# Reading the interface between a minibinder and a ricin B lectin domain

The target is a ricin B lectin domain-containing protein from Streptomycetaceae, possibly represented here by a single domain.

Target sequence: MAFLTPPIAAQAAAPEPVYWSFSNNTFYPNQCLTGGKTNSAGTASVFMATCTGSSYQKWDWRGEDPTNPSFLELQNKATGLCLATDYKNEDNNAVWASTCEWRPGMRFRYVFNSEPNSGGELMSDFTHPPYGDYAELRPTAAGAVYNGQFDNEWNGTF

Starting minibinder, 64 residues: MKRFKMEFEGDKIVFVKDEEDFSPRTIYRIFKFMKKFFPDGFEMTEEELREFLKEHGKEDILKN

Predicted starting complex, target first:
């Protein structure tokens, strides 16, 4: 502990976290993107669960040099793990959380819908060849989360 | 000329039209600053937004 000691220049702080929650009511009301507890392999599941304000349902946009268009990592408050996905040419790529790495399978963006009373899109940083557009996250009725299919019903809040 | 629009309800963004494709982090920063002046939202060109922010010493929030 040392206050007023000048920080090492290499410790120039990342931006102060701003935690977002991402709800999606396609199948059930009040459901939020949720990360599970870190397992022995250092990863966690990602799933939909009732929104409770839990730190496991809070995510911070991370990265110093966003891509163009601006994709960033999405870090879970509770675990410090980043949202991750496979990025194969498939409709149901796996989604999980693991140690943050700056790579396409860990970069996402949220796009607000430009129409009133509509949700937005959680996009991943790779194109899905059959559609020619960015692959998107999508919940299922069972509460799973996959990547690859269009879904414009996400509501990002902070 | 690119347009930018946000609509607010209290501390909540309820609509964004962003032809500049700002990051979600930048959208948040724009929201927090601009709601002080436009509590219900605003619409302007990207050029007008940059000039408004520059006049208040805040153009740097657009650097993501």
């Amino acid at each position: 502990m040392a206050f007023l000691t000048p920080p090492i220049a290499a410790q120039a702080a990342a931006p102060e976290p701003v935690y977002w929650s991402f709800s999606n009511n396609t199948f059930y009301p009040n459901q939020c993107l949720t990360g599970g507890k870190t397992n022995s392999a250092g990863t966690a599941s990602v799933f939909m669960a009732t929104c409770t304000g839990s730190s496991y349902q809070k995510w911070d946009w991370r990265g110093e040099d966003p891509t163009n268009p601006s994709f960033l990592e999405l870090q879970n408050k509770a675990t410090g793990l980043c949202l991750a996905t496979d990025y194969k040419n498939e409709d149901n790529n796996a989604v999980w959380a693991s140690t943050c790495e700056w790579r396409p399978g860990m970069r996402f963006r949220y796009v607000f819908n430009s129409e009133p009373n509509s949700g937005g899109e959680l996009m991943s940083d790779f194109t899905h060849p059959p559609y020619g557009d960015y692959a998107e996250l999508r919940p299922t009725a069972a509460g799973a989360v996959y990547n690859g299919q269009f879904d414009n019903e996400w509501n990002g809040t902070f | 000329m690119k347009r930018f629009k946000m609509e607010f309800e209290g501390d909540k963004i309820v609509f964004v039209k962003d032809e500049e494709d700002f990051s979600p982090r930048t959208i948040y920063r724009i929201f927090k600053f601009m709601k002080k002046f436009f509590p219900d939202g605003f619409e302007m060109t990207e050029e007008e937004l940059r000039e408004f922010l520059k006049e208040h010493g805040k153009e740097d929030i657009l650097k993501n």

The target's site combines nonpolar residues, including V18, W20, W61, L72, Y110, F112 and F158, with the charged R109 and two loop segments, G63 to S70 and F112 to P116. The binder meets it with its second strand (I13, F15, V16), a loop (D21) and its first helix (P24, R25, I27, Y28, F31).

Every structure and binding outcome here comes from computation, not measurement. Each mutant is made from the baseline, the best design so far, and its substitutions are carried forward only if predicted binding improves.

## 1. F15N/N64Y

With F15N/N64Y, predicted binding deteriorates relative to the baseline. On the binder's strand, F15 lies against target S114, E115 and P116. Asparagine keeps the P116 contact and hydrogen-bonds to the S114 backbone, but lets go of E115. At the binder's C-terminus, tyrosine rests on target E64 and P66, where asparagine made only glancing contact. Either substitution could be responsible, and neither is kept.

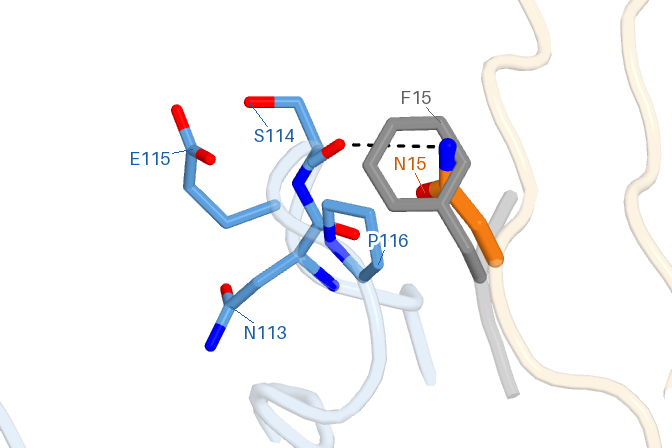
F15N beside target N113 to P116, with the old side chain gray, the new one orange and target residues blue. These views use one predicted model apiece and draw its polar contacts as dashes; the discussion ignores those that don't recur across predictions.

## 2. R25A/R29E

Applied to this binder, R25A/R29E is predicted to yield a much looser complex. Helix residue R25 normally hydrogen-bonds to the backbones of target W61 and G63 and leans on L72, while R29 only grazes target P15. The mutant cannot be placed reliably. Losing the R25 bonds is a plausible cause, though the charge reversal at 29 may contribute.

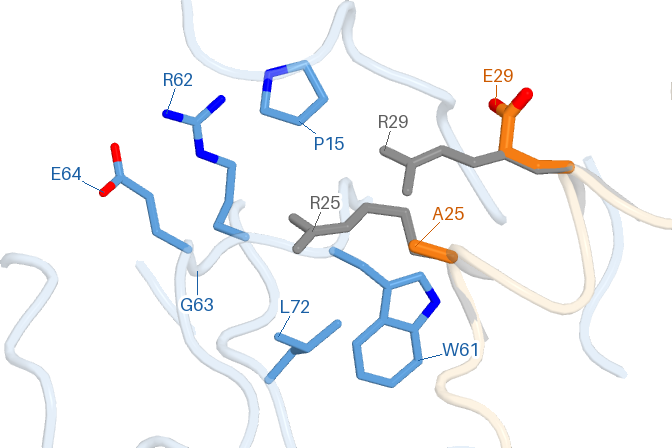
R25A/R29E laid onto the baseline pose, near target P15, W61, G63 and L72.

## 3. S23Y

S23Y is modeled here, and it appears to impair binding severely. Just before the helix, serine brushes target S70 and L72. Tyrosine reaches target E64, D65 and L72 and bonds to the D65 backbone, but the binder shifts. Contacts form with target N117, while binder P24, R25 and I27 lose target Y110, L72 and F112, respectively. The ring seems to win its contacts by unseating the helix.

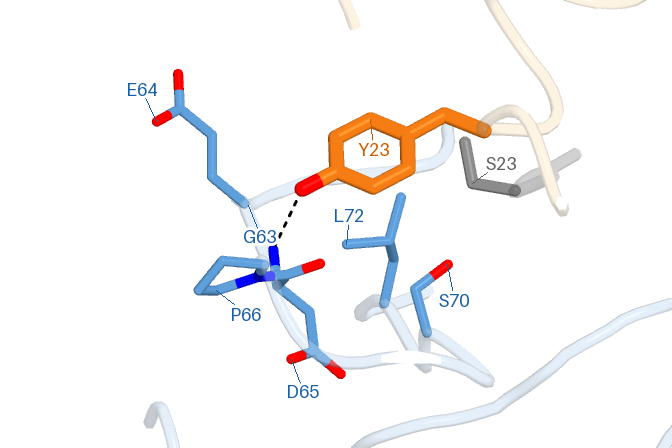
S23Y near target E64, D65, S70 and L72.

## 4. P24Q

Relative to the baseline, P24Q seems to strongly disfavor complex formation in the model. At the start of the helix, proline nestles against target W20, W61 and Y110. Glutamine adds a hydrogen bond to the Y110 backbone but loses W20, and the salt bridge to target R109 passes from binder D21 to E19. A compact, rigid ring probably suits this aromatic cluster better than a flexible polar chain.

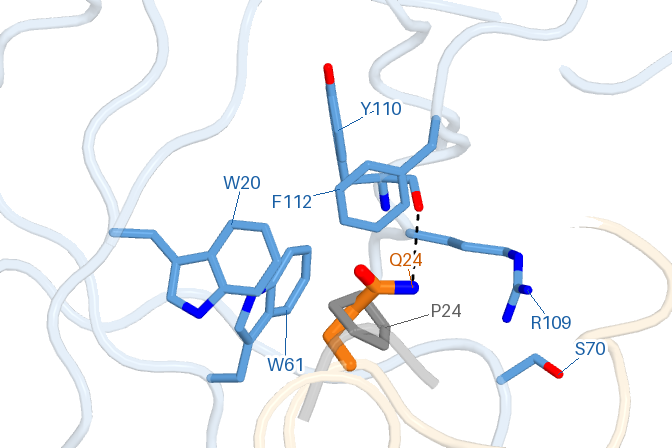
P24Q among target W20, W61, R109 and Y110.

## 5. Y28I

The Y28I substitution sharply reduces predicted affinity. From the helix, tyrosine contacts target V18 and F158. Isoleucine keeps both and adds target W20, and bonds appear with target N117 and N68, but binder I27 parts from target F112. The local contacts do not explain so large a drop, although the branched side chain may seat the helix differently.

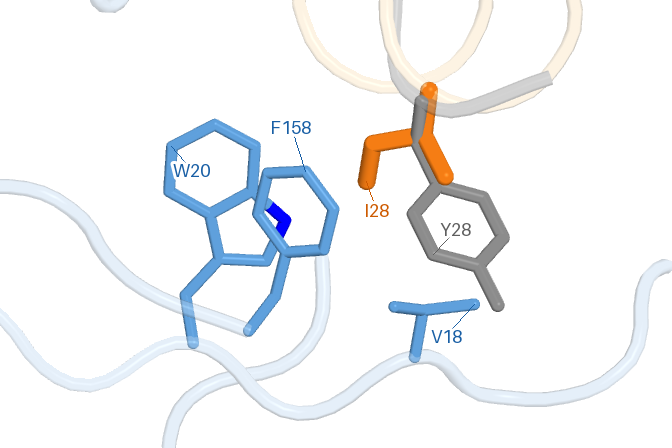
Y28I with target V18, W20 and F158.

## 6. I27F/R29Q

For I27F/R29Q, computed binding falls far below the baseline. Both positions are in the helix. Phenylalanine still meets target F112, while glutamine gives up the faint contact with target P15. Elsewhere, contacts with target N117 appear, but D21 loses its salt bridge to target R109 and P24 leaves target Y110. Crowding at 27 is possible, but the two effects cannot be separated.

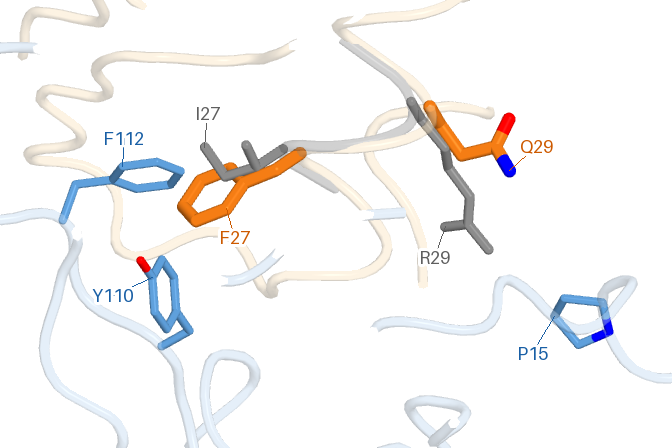
I27F/R29Q with target P15, Y110 and F112.

## 7. R25L

R25L yields a looser binder in the prediction. Leucine preserves the helix's nonpolar contact with target L72, but its side chain cannot hydrogen-bond to the backbones of target W61 and G63. Binder I27 also loses target F112, while V14 gains target N117. This isolated change suggests that arginine's polar tip does work that a hydrocarbon cannot replace.

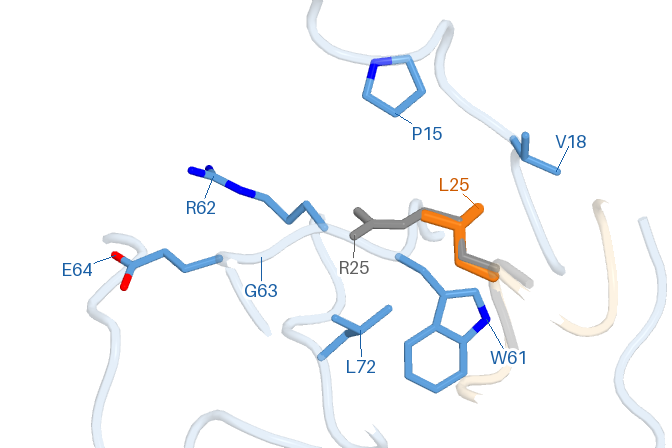
R25L beside target W61, G63 and L72.

## 8. S23P/R29G

The model here carries S23P/R29G, which appears to weaken binding greatly. Both original residues are peripheral, with S23 near target S70 and L72 and R29 near target P15. No dependable arrangement emerges, so contacts offer no explanation. The cause may lie in the binder's backbone, since proline restricts a loop and glycine tends to destabilize a helix.

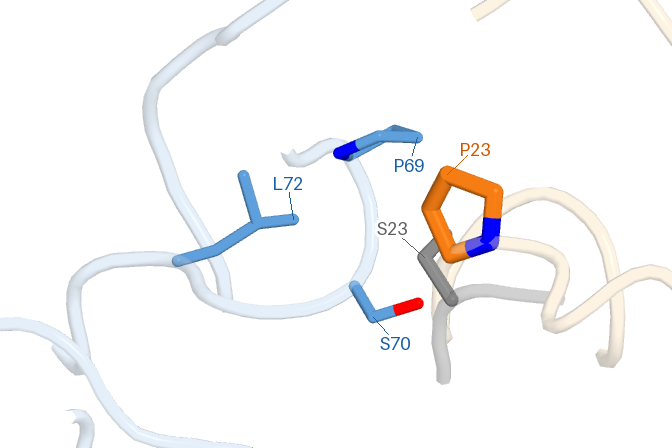
S23P near target P69, S70 and L72.

## 9. S23V/P24H

Against the baseline, S23V/P24H is predicted to disfavor complex formation heavily. The pair puts a branched residue just before the helix and removes the proline that fits target W20, W61 and Y110. The mutant's placement is uncertain. The result agrees with P24Q, but valine may share the responsibility.

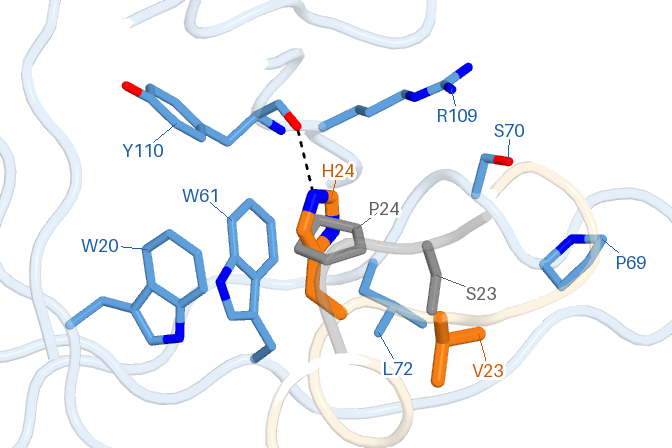
S23V/P24H with target W20, W61, S70, L72 and Y110.

## 10. S23L

The S23L substitution greatly lowers expected affinity. Serine hardly engages target S70 and L72, yet replacing it alone leaves the binder without a well-defined position. Together with S23Y, this suggests that the loop needs a small residue here, or that serine's hydroxyl helps cap the helix.

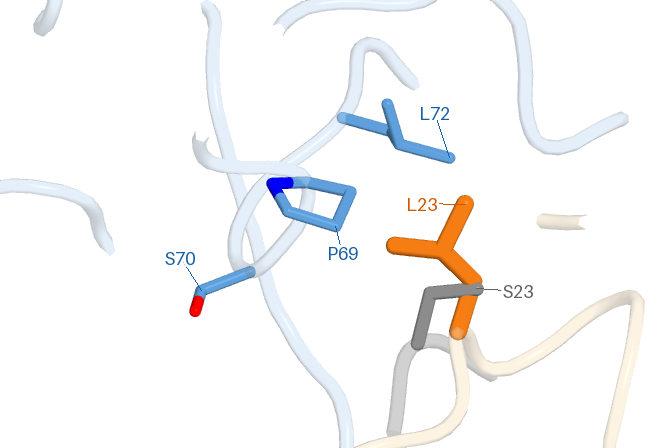
S23L beside target P69, S70 and L72.

## 11. N64M

With N64M, modeled binding declines from the baseline. The terminal asparagine skims target P66 and L72, and methionine is similarly detached near target D65 and P69. Farther away, binder E19 picks up target V111 and F112, while D21 loses its salt bridge to target R109. That loss may matter, but the terminal contacts themselves explain little.

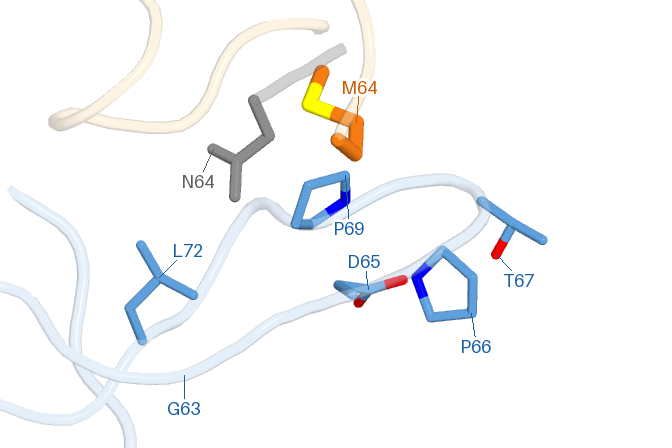
N64M near target D65, P66, P69 and L72.

## 12. D21S/R25F

D21S/R25F is expected to give a far looser binder. Serine cannot reproduce the loop's salt bridge to target R109, and phenylalanine cannot supply the helix's hydrogen bonds to target W61 and G63. No trustworthy complex emerges, which would fit the removal of both polar anchors, though their separate costs are unknown.

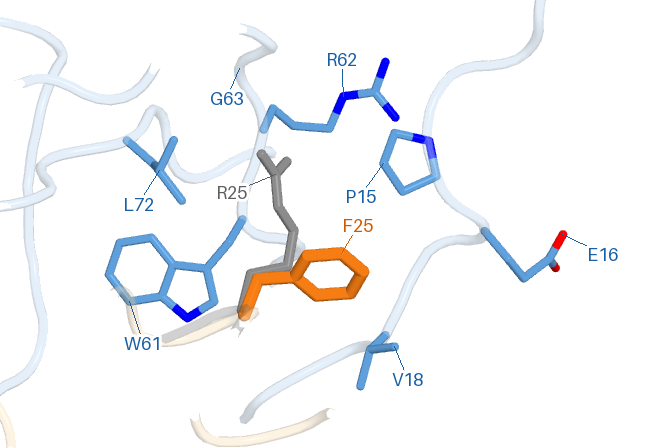
R25F laid onto the baseline pose, near target W61, G63 and L72.

## 13. I13V/R29K

When I13V/R29K is modeled, it appears to impair binding severely. Strand residue I13 touches target F112 and F158, and helix residue R29 lies at the edge of target P15. Both changes are conservative, yet the binding geometry becomes uncertain. Valine may fall short of the aromatic rings, but the original contacts do not readily account for so large an effect.

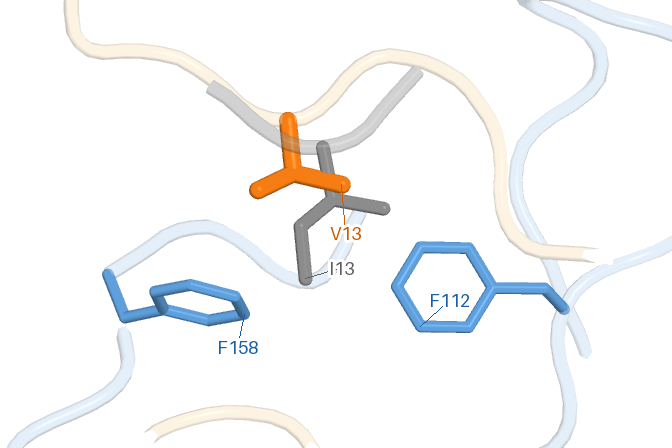
I13V with target F112 and F158.

## 14. F15L/V16K

Compared with the baseline, F15L/V16K seems to make the computed complex much less favorable. The original strand residues cover target S114 to P116 and F112, and the mutant's contacts cannot be assigned reliably. A charged lysine may sit poorly against target F112, although leucine's contribution is not isolated.

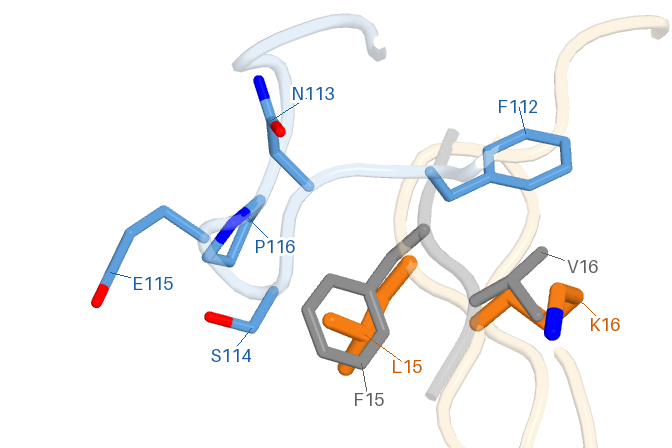
F15L/V16K along target F112 to P116.

## 15. V16T/R25L

The V16T/R25L pair greatly reduces predicted affinity. Leucine again removes the groups that bond to target W61 and G63, while threonine introduces a hydroxyl where valine met target F112. The binder finds no convincing placement. Because R25L alone costs less, V16T probably adds a penalty, at least in this combination. The starting design remains the baseline.

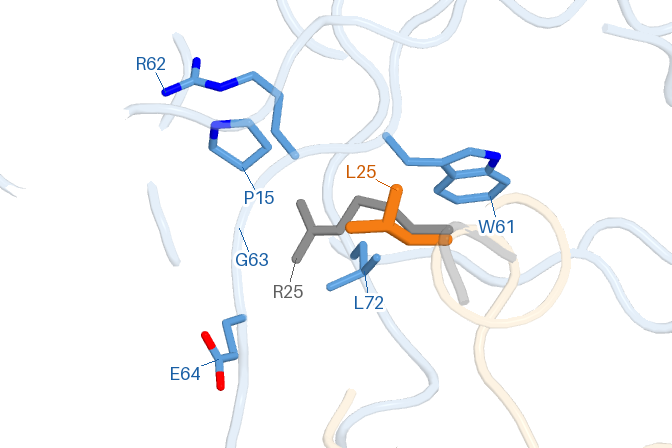
R25L near target W61, G63, E64 and L72.

## 16. F15R/F22R

With F15R/F22R, predicted binding improves over the baseline. On the strand, R15 retains the contacts with target S114, E115 and P116 and adds a hydrogen bond to the E115 backbone. Loop position 22 stays peripheral, trading a light touch on target S70 for one on N68. Binder R25 also gains a salt bridge to target E64.

Added positive charge may suit these loops, which carry acidic residues, but neither arginine can be credited alone. Both are carried into the new baseline.

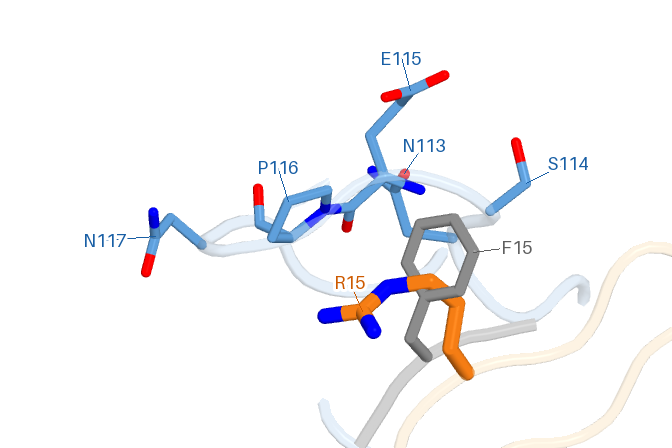
F15R alongside target N113 to N117.

## 17. I27L

Applied to this baseline, I27L yields a tighter predicted binder. Leucine contacts target F112 as isoleucine did. Binder R15 gains target N113 but loses its bond to the E115 backbone, and P24 loses a contact with target R109. These exchanges do not clearly explain the gain. Leucine's shape or its greater preference for helices may help. I27L joins the baseline.

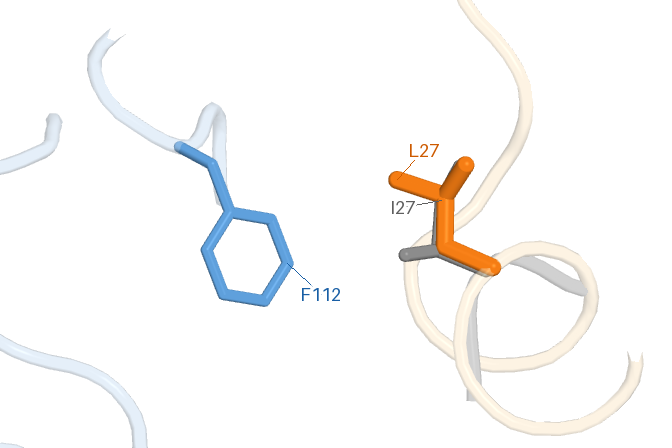
I27L against target F112.

## 18. R22T

Modeled in this case is R22T, which appears to impair binding greatly. In the loop, arginine only grazes target N68 and R109, and threonine has no lasting target contact. The binder shifts, gaining contacts with target N117 while R15 loses target N113. Backbone hydrogen bonds from binder V16 to target N113 and from binder E20 to target N68 also disappear. R22 may influence loop shape or longer-range electrostatics, and it stays in place.

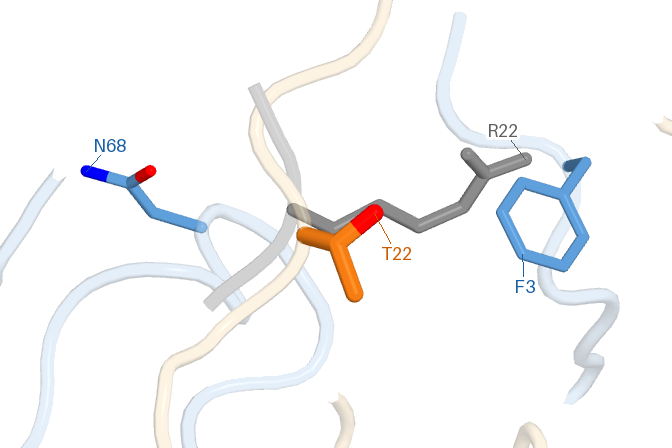
R22T with target F3 and N68.

## What this target wants from a binder

The best design overall carries F15R/F22R/I27L. It is predicted to bind better than the starting design, and its interface is modeled with confidence.

Final sequence: MKRFKMEFEGDKIVRVKDEEDRSPRTLYRIFKFMKKFFPDGFEMTEEELREFLKEHGKEDILKN

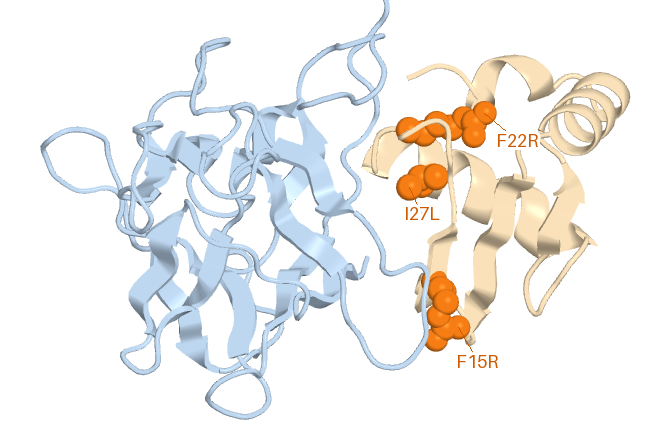
The whole final complex, with the target pale blue, the binder pale orange and side chains that differ from the start as orange spheres.

The predictions favor a closely fitted nonpolar center. On the helix, this means proline at 24 against target W20, W61 and Y110, leucine at 27 against target F112, and tyrosine at 28 against target V18 and F158. Binder F31 also meets target F158 but is untested. On the strand, the best design keeps the aliphatic I13 and V16 against target F112.

Around that center, the predictions favor polar anchors: arginine at 25 for the target's W61 and G63 backbones and its E64 side chain, and an acidic residue at 21 facing target R109. Arginines at 15 and 22 are favored as a pair, with R15 lying along target N113 to P116.

They argue against bulk in place of S23, glutamine at 24, isoleucine at 28, a nonpolar residue at 25, threonine at 22 and methionine at 64, and probably against polar residues at 16. New contacts alone are a poor guide, since every mutant that gains target N117 has weaker predicted binding overall. Sparse contact is no guarantee that a position is free to change either, as binder positions 22 and 23 show.